Mutational analysis of a minibinder against a Streptomyces MORN repeat variant

The target is a MORN repeat variant from Streptomyces.

Target sequence: MTSPKRIDIDDPEVDMDGGGNLSYKGEPFTGEVAEYAGDSLISLDEYADGVLHGKSQEWHLNGTLSSAGRAKHGHPVGTWKQWHPNGSIASERVFAAAGRTMLSDRAWDENGNLTREWQRNTD

Starting binder sequence: MEITEREKELIEKIEEAYENGDKELWRELFEEVEKIGFEKLVSKFIQQGLPDVFAGFEVFYKAMRKWKRRR

This is the structural model for those sequences.
Amino acid sequence: MTSPKRIDIDDPEVDMDGGGNLSYKGEPFTGEVAEYAGDSLISLDEYADGVLHGKSQEWHLNGTLSSAGRAKHGHPVGTWKQWHPNGSIASERVFAAAGRTMLSDRAWDENGNLTREWQRNTD
Amino acid sequence: MEITEREKELIEKIEEAYENGDKELWRELFEEVEKIGFEKLVSKFIQQGLPDVFAGFEVFYKAMRKWKRRR
Repeated sequence: MTSPKRIDIDDPEVDMDGGGNLSYKGEPFTGEVAEYAGDSLISLDEYADGVLHGKSQEWHLNGTLSSAGRAKHGHPVGTWKQWHPNGSIASERVFAAAGRTMLSDRAWDENGNLTREWQRNTD
Repeated sequence: MEITEREKELIEKIEEAYENGDKELWRELFEEVEKIGFEKLVSKFIQQGLPDVFAGFEVFYKAMRKWKRRR
């Protein structure tokens, strides 16, 4: 593919099944999928062959980033972050690059206090 | 905080759906997950020794939210 195509998830030619497989004009979609609430962009996700693959971003209605991470073949990889509407970090989850494995999870309240922490013990 | 019997049943069903790739079961579970709160479940899954079930669930949950918004 020489350049990404971006489509709006509300395009009538877009179909999404209950498992998150996305097609455009009857074919599994490769490219960026945008979603709006009114005029506000609330989601921008990269897809390959109809599944989440690449960057995934979401925003609160106030325009601040609410979530960011990456996926490979429909599975989360690397660091996924969420933010409170006030812009402070709400959570970080780290996933292994090769599989469906969570390596760590941390969460914070809106005042920056750590409220959840777990790390996989692997040698 | 202790895990309720209802939460244990939910976790078992989520694990079943994940193991089998059962999209219809994921759809049925979505309403319950929304009532409890996704982030509260992270803690519950970790307490049950099932963090890897949650790894698969995170992307499916994101997709299910989009699907429900279109319906």

All structures and binding outcomes described here are computational predictions, not measurements.

With the starting binder as the template, A55M is predicted to be deleterious and is not kept. In helix 4, A55 lies against target F95 and R100. Methionine also reaches target P76 and T101, but binder E39, V42 and P51 each lose contacts, suggesting that the extra bulk shifts how the binder sits.

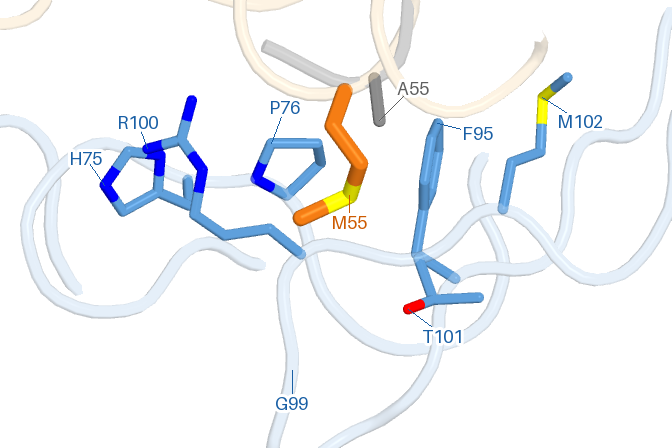
A55M near target P76, F95, R100 and T101, with the old side chain in gray, the new one in orange and target residues in blue. Throughout, dashed lines are the polar contacts of just the one model drawn; the discussion ignores those that don't recur across predictions.

The helix 4 mutation E58F is predicted to be beneficial. The binder's glutamate forms a salt bridge with target R93 and touches target F95. Phenylalanine gives up the charge pair but rests against target P76, W80, R93 and F95, a largely nonpolar patch that probably suits a ring better than a carboxylate. This mutant becomes the template.

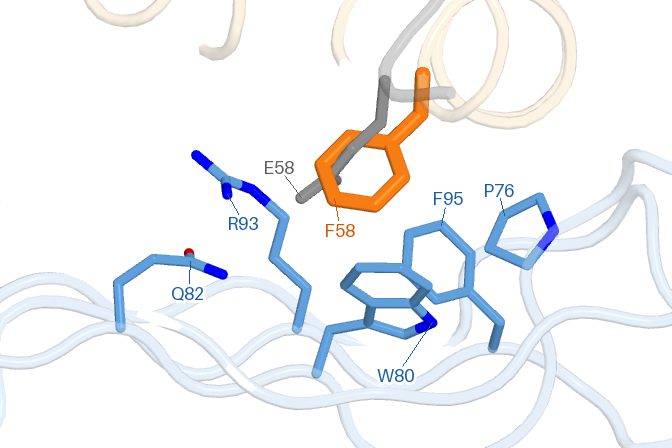
Binder mutation E58F with target P76, W80, R93 and F95.

Together, D52E, F54Y and R71V are predicted to be strongly deleterious. In helix 4, E52 keeps the salt bridge to target R120 but loses contact with target R100 and the hydrogen bond to the target M102 backbone, while Y54 adds a hydrogen bond to target R93. At the C terminus, valine cannot replace the hydrogen bonds from R71 to the backbone of target I9, D11 and V14. These losses may explain the result, although no mutation is isolated. The template is unchanged.

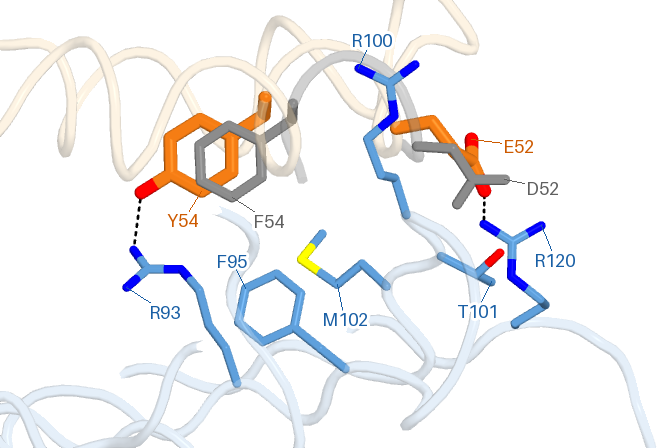
D52E and F54Y with target R93, R100, M102 and R120.

The mutant carrying Y18M, P51G and D52A is predicted to be neutral and is not adopted. Position 18, in helix 1, loses its contacts with target H75 and R100. In helix 4, G51 no longer reaches target W118, and A52 lacks the aspartate's bonds to target M102 and R120. Binder I46 gains a backbone hydrogen bond to target W118. The lost interactions appear to be either dispensable or compensated.

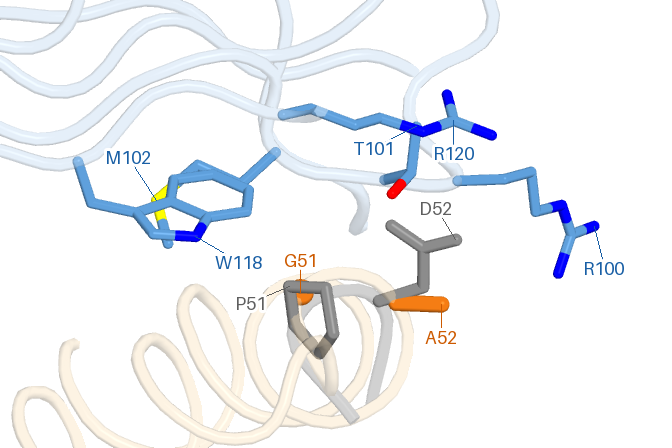
D52A and P51G with target R100, T101, M102, W118 and R120.

F30Y in helix 2, paired with F38L in helix 3, is predicted to be beneficial, and both enter the template. Neither position makes lasting contact with the target before or after mutation, so the contacts do not explain the gain. An effect on the binder's own helix packing is possible.

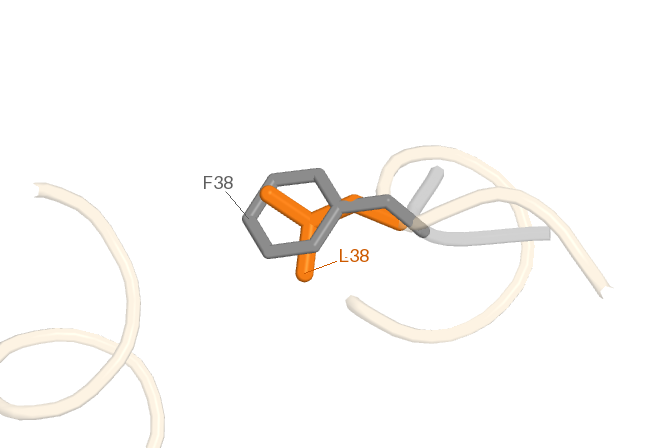
F38L, with no target residue near enough to be shown.

K62L, in helix 4, is predicted to be neutral. Leucine stays against target W80 but drops the lysine's salt bridge to target E58 and hydrogen bond to target S67, while binder K66 gains packing against target D45. The lysine's polar contacts seem to bring little net benefit. The template retains K62.

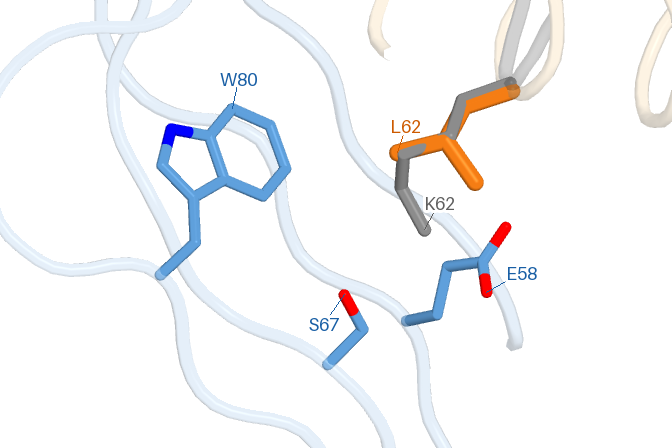
K62L with target E58, S67 and W80.

The combination of R27Y and I46L is predicted to be deleterious and is set aside. In helix 2, R27 rests on target G18, which tyrosine only grazes here. In helix 3, leucine keeps the isoleucine's contact with target W118 but exchanges target M102 for D105. Trading a nonpolar neighbor for a charged one may be unfavorable, though the two mutations are not separated.

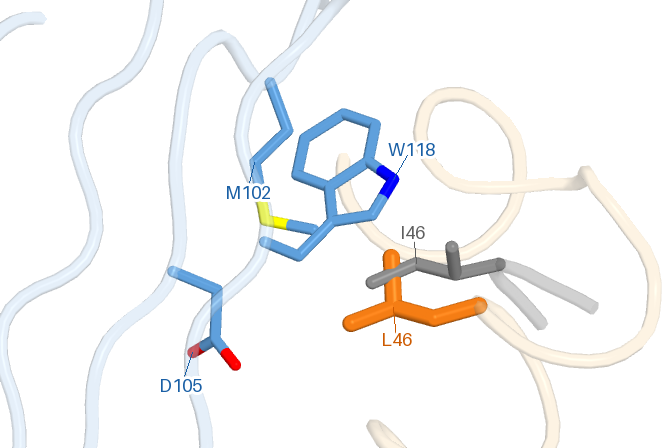
I46L with target M102, D105 and W118.

Combining R27Y, K62L and M64V is predicted to be beneficial, and this mutant becomes the template. Where arginine meets only target G18, Y27 now spreads across target M16, G18 and G20. In helix 4, L62 again lies on target W80, and V64 largely withdraws from target M16. Binder V59 gains target A71 and W80 while leaving H75. The shorter side chain at 64 may make room for the tyrosine.

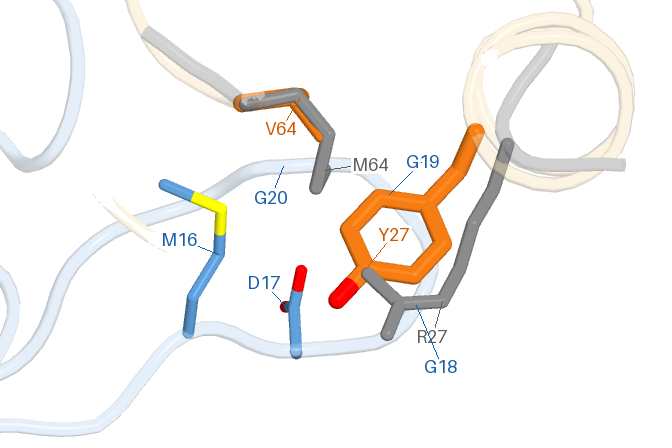
R27Y and M64V beside the target segment from M16 to G20.

The reversion Y27R is predicted to be deleterious, so the template keeps Y27. Arginine retains only the contact with target G18, and binder F60 loses target G20. This single change shows that tyrosine contributes in this background, probably because a flat ring fits against the exposed backbone of a glycine-rich turn.

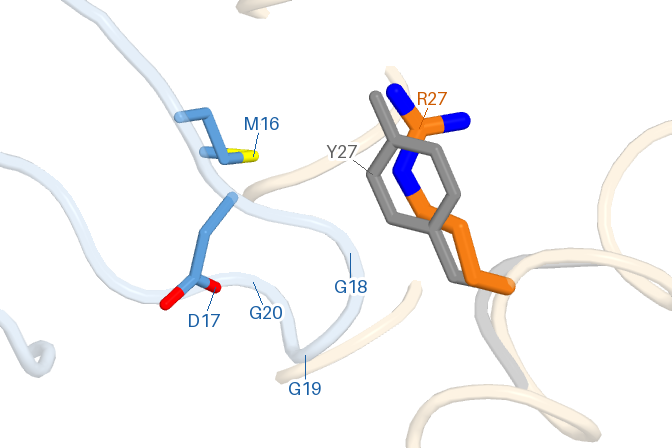
Y27R with target M16, G18 and G20.

F60V with R71A is predicted to be strongly deleterious, and neither is retained. In helix 4, F60 covers target G19 and G20, whereas valine reaches only G19, and binder Y27 slips off target M16 and G20. Alanine at 71 removes the hydrogen bonds to the backbone of target I9, D11 and V14. Either mutation, or both, could be responsible.

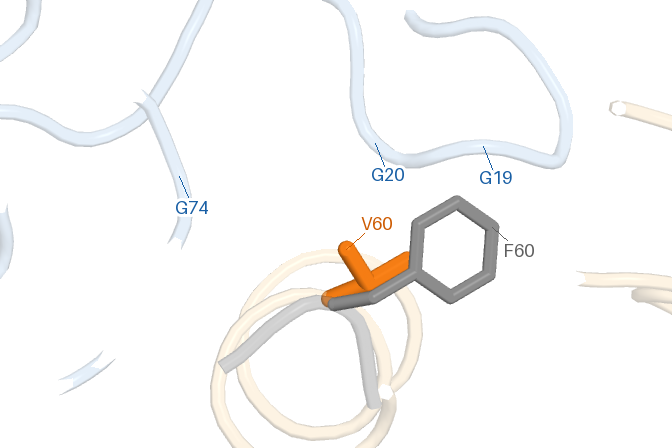
F60V with target G19, G20 and G74.

The I46R and V59I pair is predicted to be deleterious, leaving the template as it is. R46 preserves the contacts with target M102 and W118 but brings a positive charge close to target R116. In helix 4, I59 adds target H75 to the pocket that valine already occupies. Charge repulsion and crowding are both plausible causes.

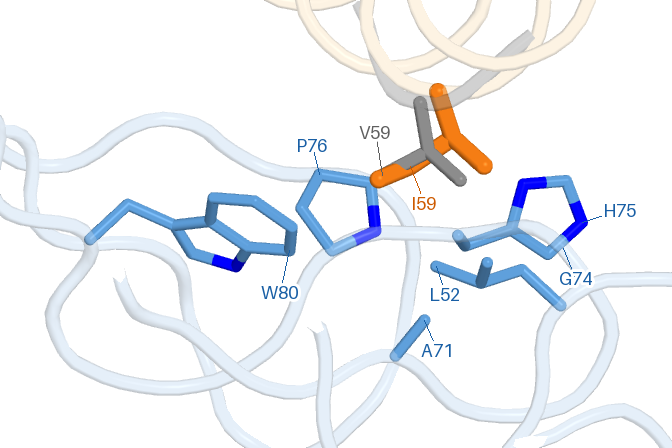
V59I among target L52, A71, G74, H75, P76 and W80.

A mutant with Y27F, F54M and V64Y is predicted to be strongly deleterious and is discarded. F27 makes a backbone hydrogen bond with target G18 but loses target M16 and G20, while the larger Y64 now leans on target M16. M54 keeps target M102 but loses R93. Competition between the rings at 27 and 64 may add to the cost of removing the ring at 54.

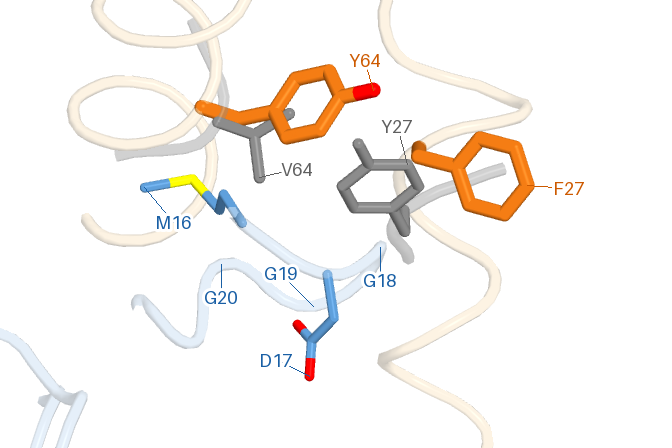
Y27F and V64Y beside target M16 through G20.

On its own, F54V is predicted to be deleterious, and F54 stays in the template. Phenylalanine spans target R93 and M102, while valine touches only M102, and contacts shift as far away as binder Y27 and R71. A broad ring appears better able to lie against the target arginine.

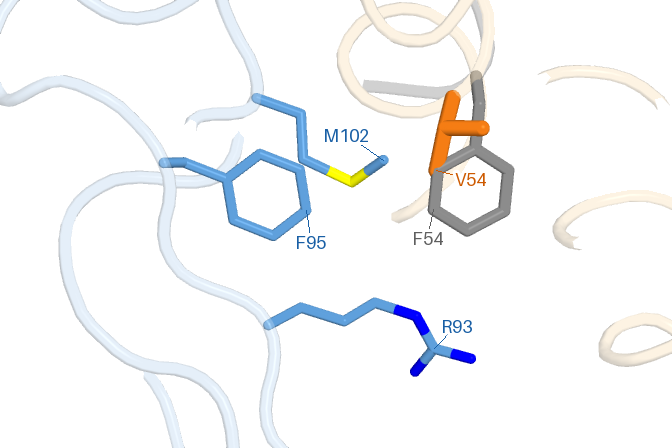
F54V with target R93, F95 and M102.

Introducing Y27R, A63I and K66E is predicted to be deleterious, and none is carried forward. R27 hydrogen bonds to the target D17 backbone but loses target M16 and G20. In helix 4, I63 meets target M16 and L52 more fully than alanine does. K66 bonds to target S43 and D45, whereas E66 places a negative charge beside target D45 and E58. Repulsion is likely, but Y27R is already unfavorable alone, so the share due to K66E is uncertain.

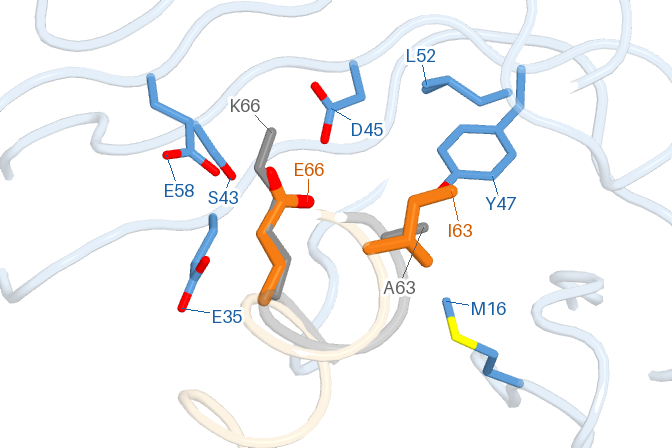
K66E and A63I with target M16, S43, D45, L52 and E58.

Y27T, D52H and R70Y are jointly predicted to be deleterious, so the template stands. T27 hydrogen bonds to the target G18 backbone but lacks the tyrosine's broad coverage. H52 forfeits the bonds to target M102 and R120. Near the end of helix 4, Y70 hydrogen bonds to target E35 but loses the arginine's salt bridges to target D10 and E35 and its bond to the target Y36 backbone. Reduced packing and lost charge pairing may both contribute.

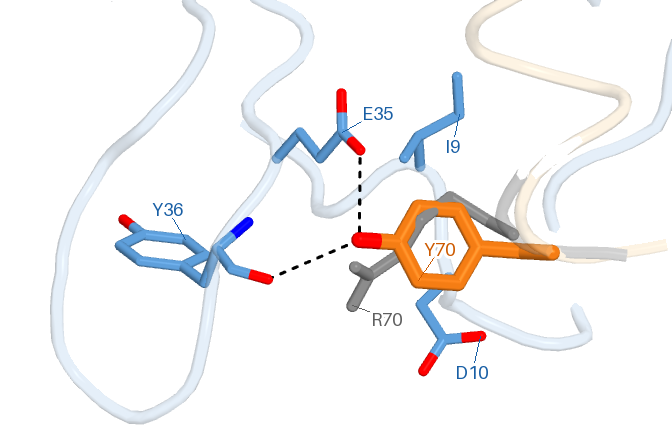
R70Y with target I9, D10, E35 and Y36.

I46K together with R70M is predicted to be deleterious and is not kept. K46 retains the isoleucine's packing and gains a salt bridge to target D105, but sits near the like charge of target R116. M70 touches target I9, D10 and E35 without the arginine's salt bridges. A poorer charge match at either site could account for the outcome.

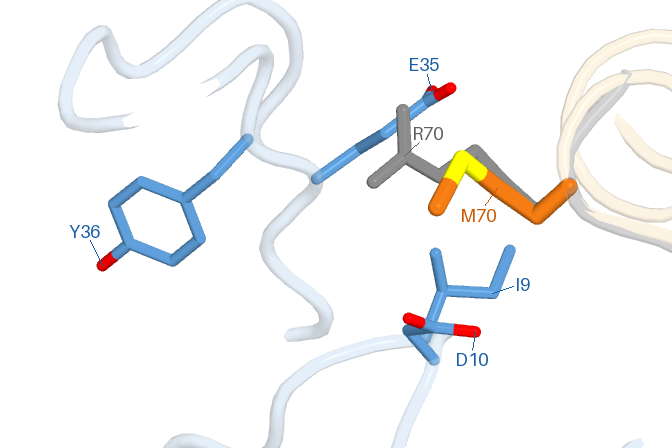
R70M with target I9, D10, E35 and Y36.

K66R is predicted to be neutral, and the template keeps lysine. Arginine maintains the salt bridge to target D45, adds one to target E58, and hydrogen bonds to target S56 in place of S43. This acidic patch seems to accept either positive side chain.

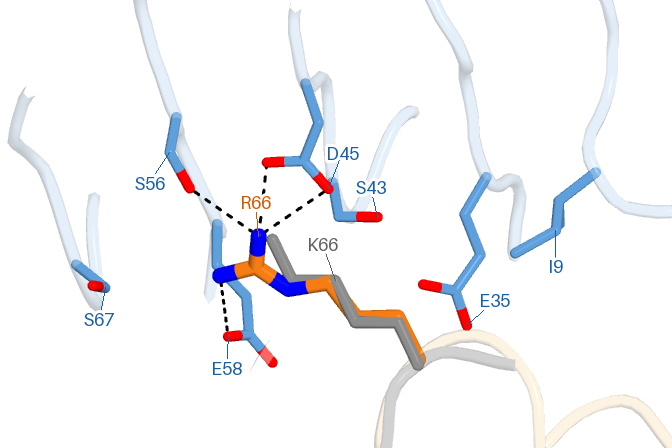
K66R with target S43, D45, S56 and E58.

The best design overall carries R27Y, F30Y, F38L, E58F, K62L and M64V. As a set, these mutations are predicted to be strongly beneficial relative to the starting binder, and the interface is modelled with confidence.

Final binder sequence: MEITEREKELIEKIEEAYENGDKELWYELYEEVEKIGLEKLVSKFIQQGLPDVFAGFFVFYLAVRKWKRRR

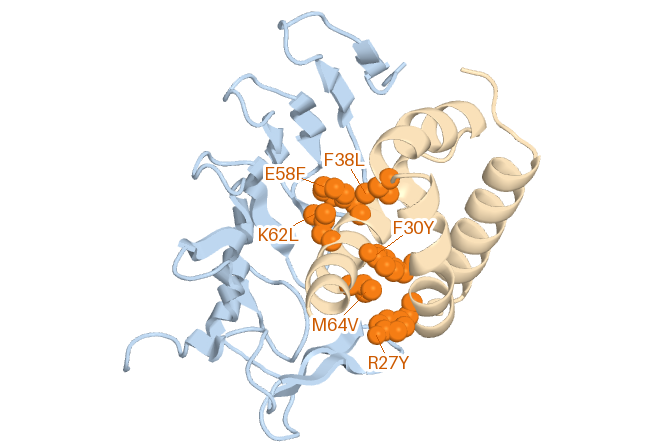
The final complex, with the target in pale blue, the binder in pale orange and side chains that differ from the start as orange spheres.

The predictions favor a binder whose helix 4 carries most of the interface, with nonpolar side chains at its center. These include an aromatic ring at 58 against target P76, W80 and F95, phenylalanine at 54 across target R93 and M102, a small residue at 55, and valine at 59 near target L52 and A71. Position 62 accepts leucine or lysine. The target segment from M16 to G20 is best covered by binder Y27 and F60, possibly helped by a small residue at 64. From helix 3, I46 rests on target M102 and W118, and E39 pairs with target R93 and R116.

At the binder's C-terminal end, the predictions favor positive charge: lysine or arginine at 66 by target D45, R70 by target D10 and E35, and R71 bonded to the backbone of target I9, D11 and V14. They argue most directly against methionine at 55, valine at 54 and a return to arginine at 27. On the evidence of combined mutations only, they also disfavor replacing I46, shrinking F60, placing a large ring at 64, making 66 acidic, and removing the arginine at 70 or 71.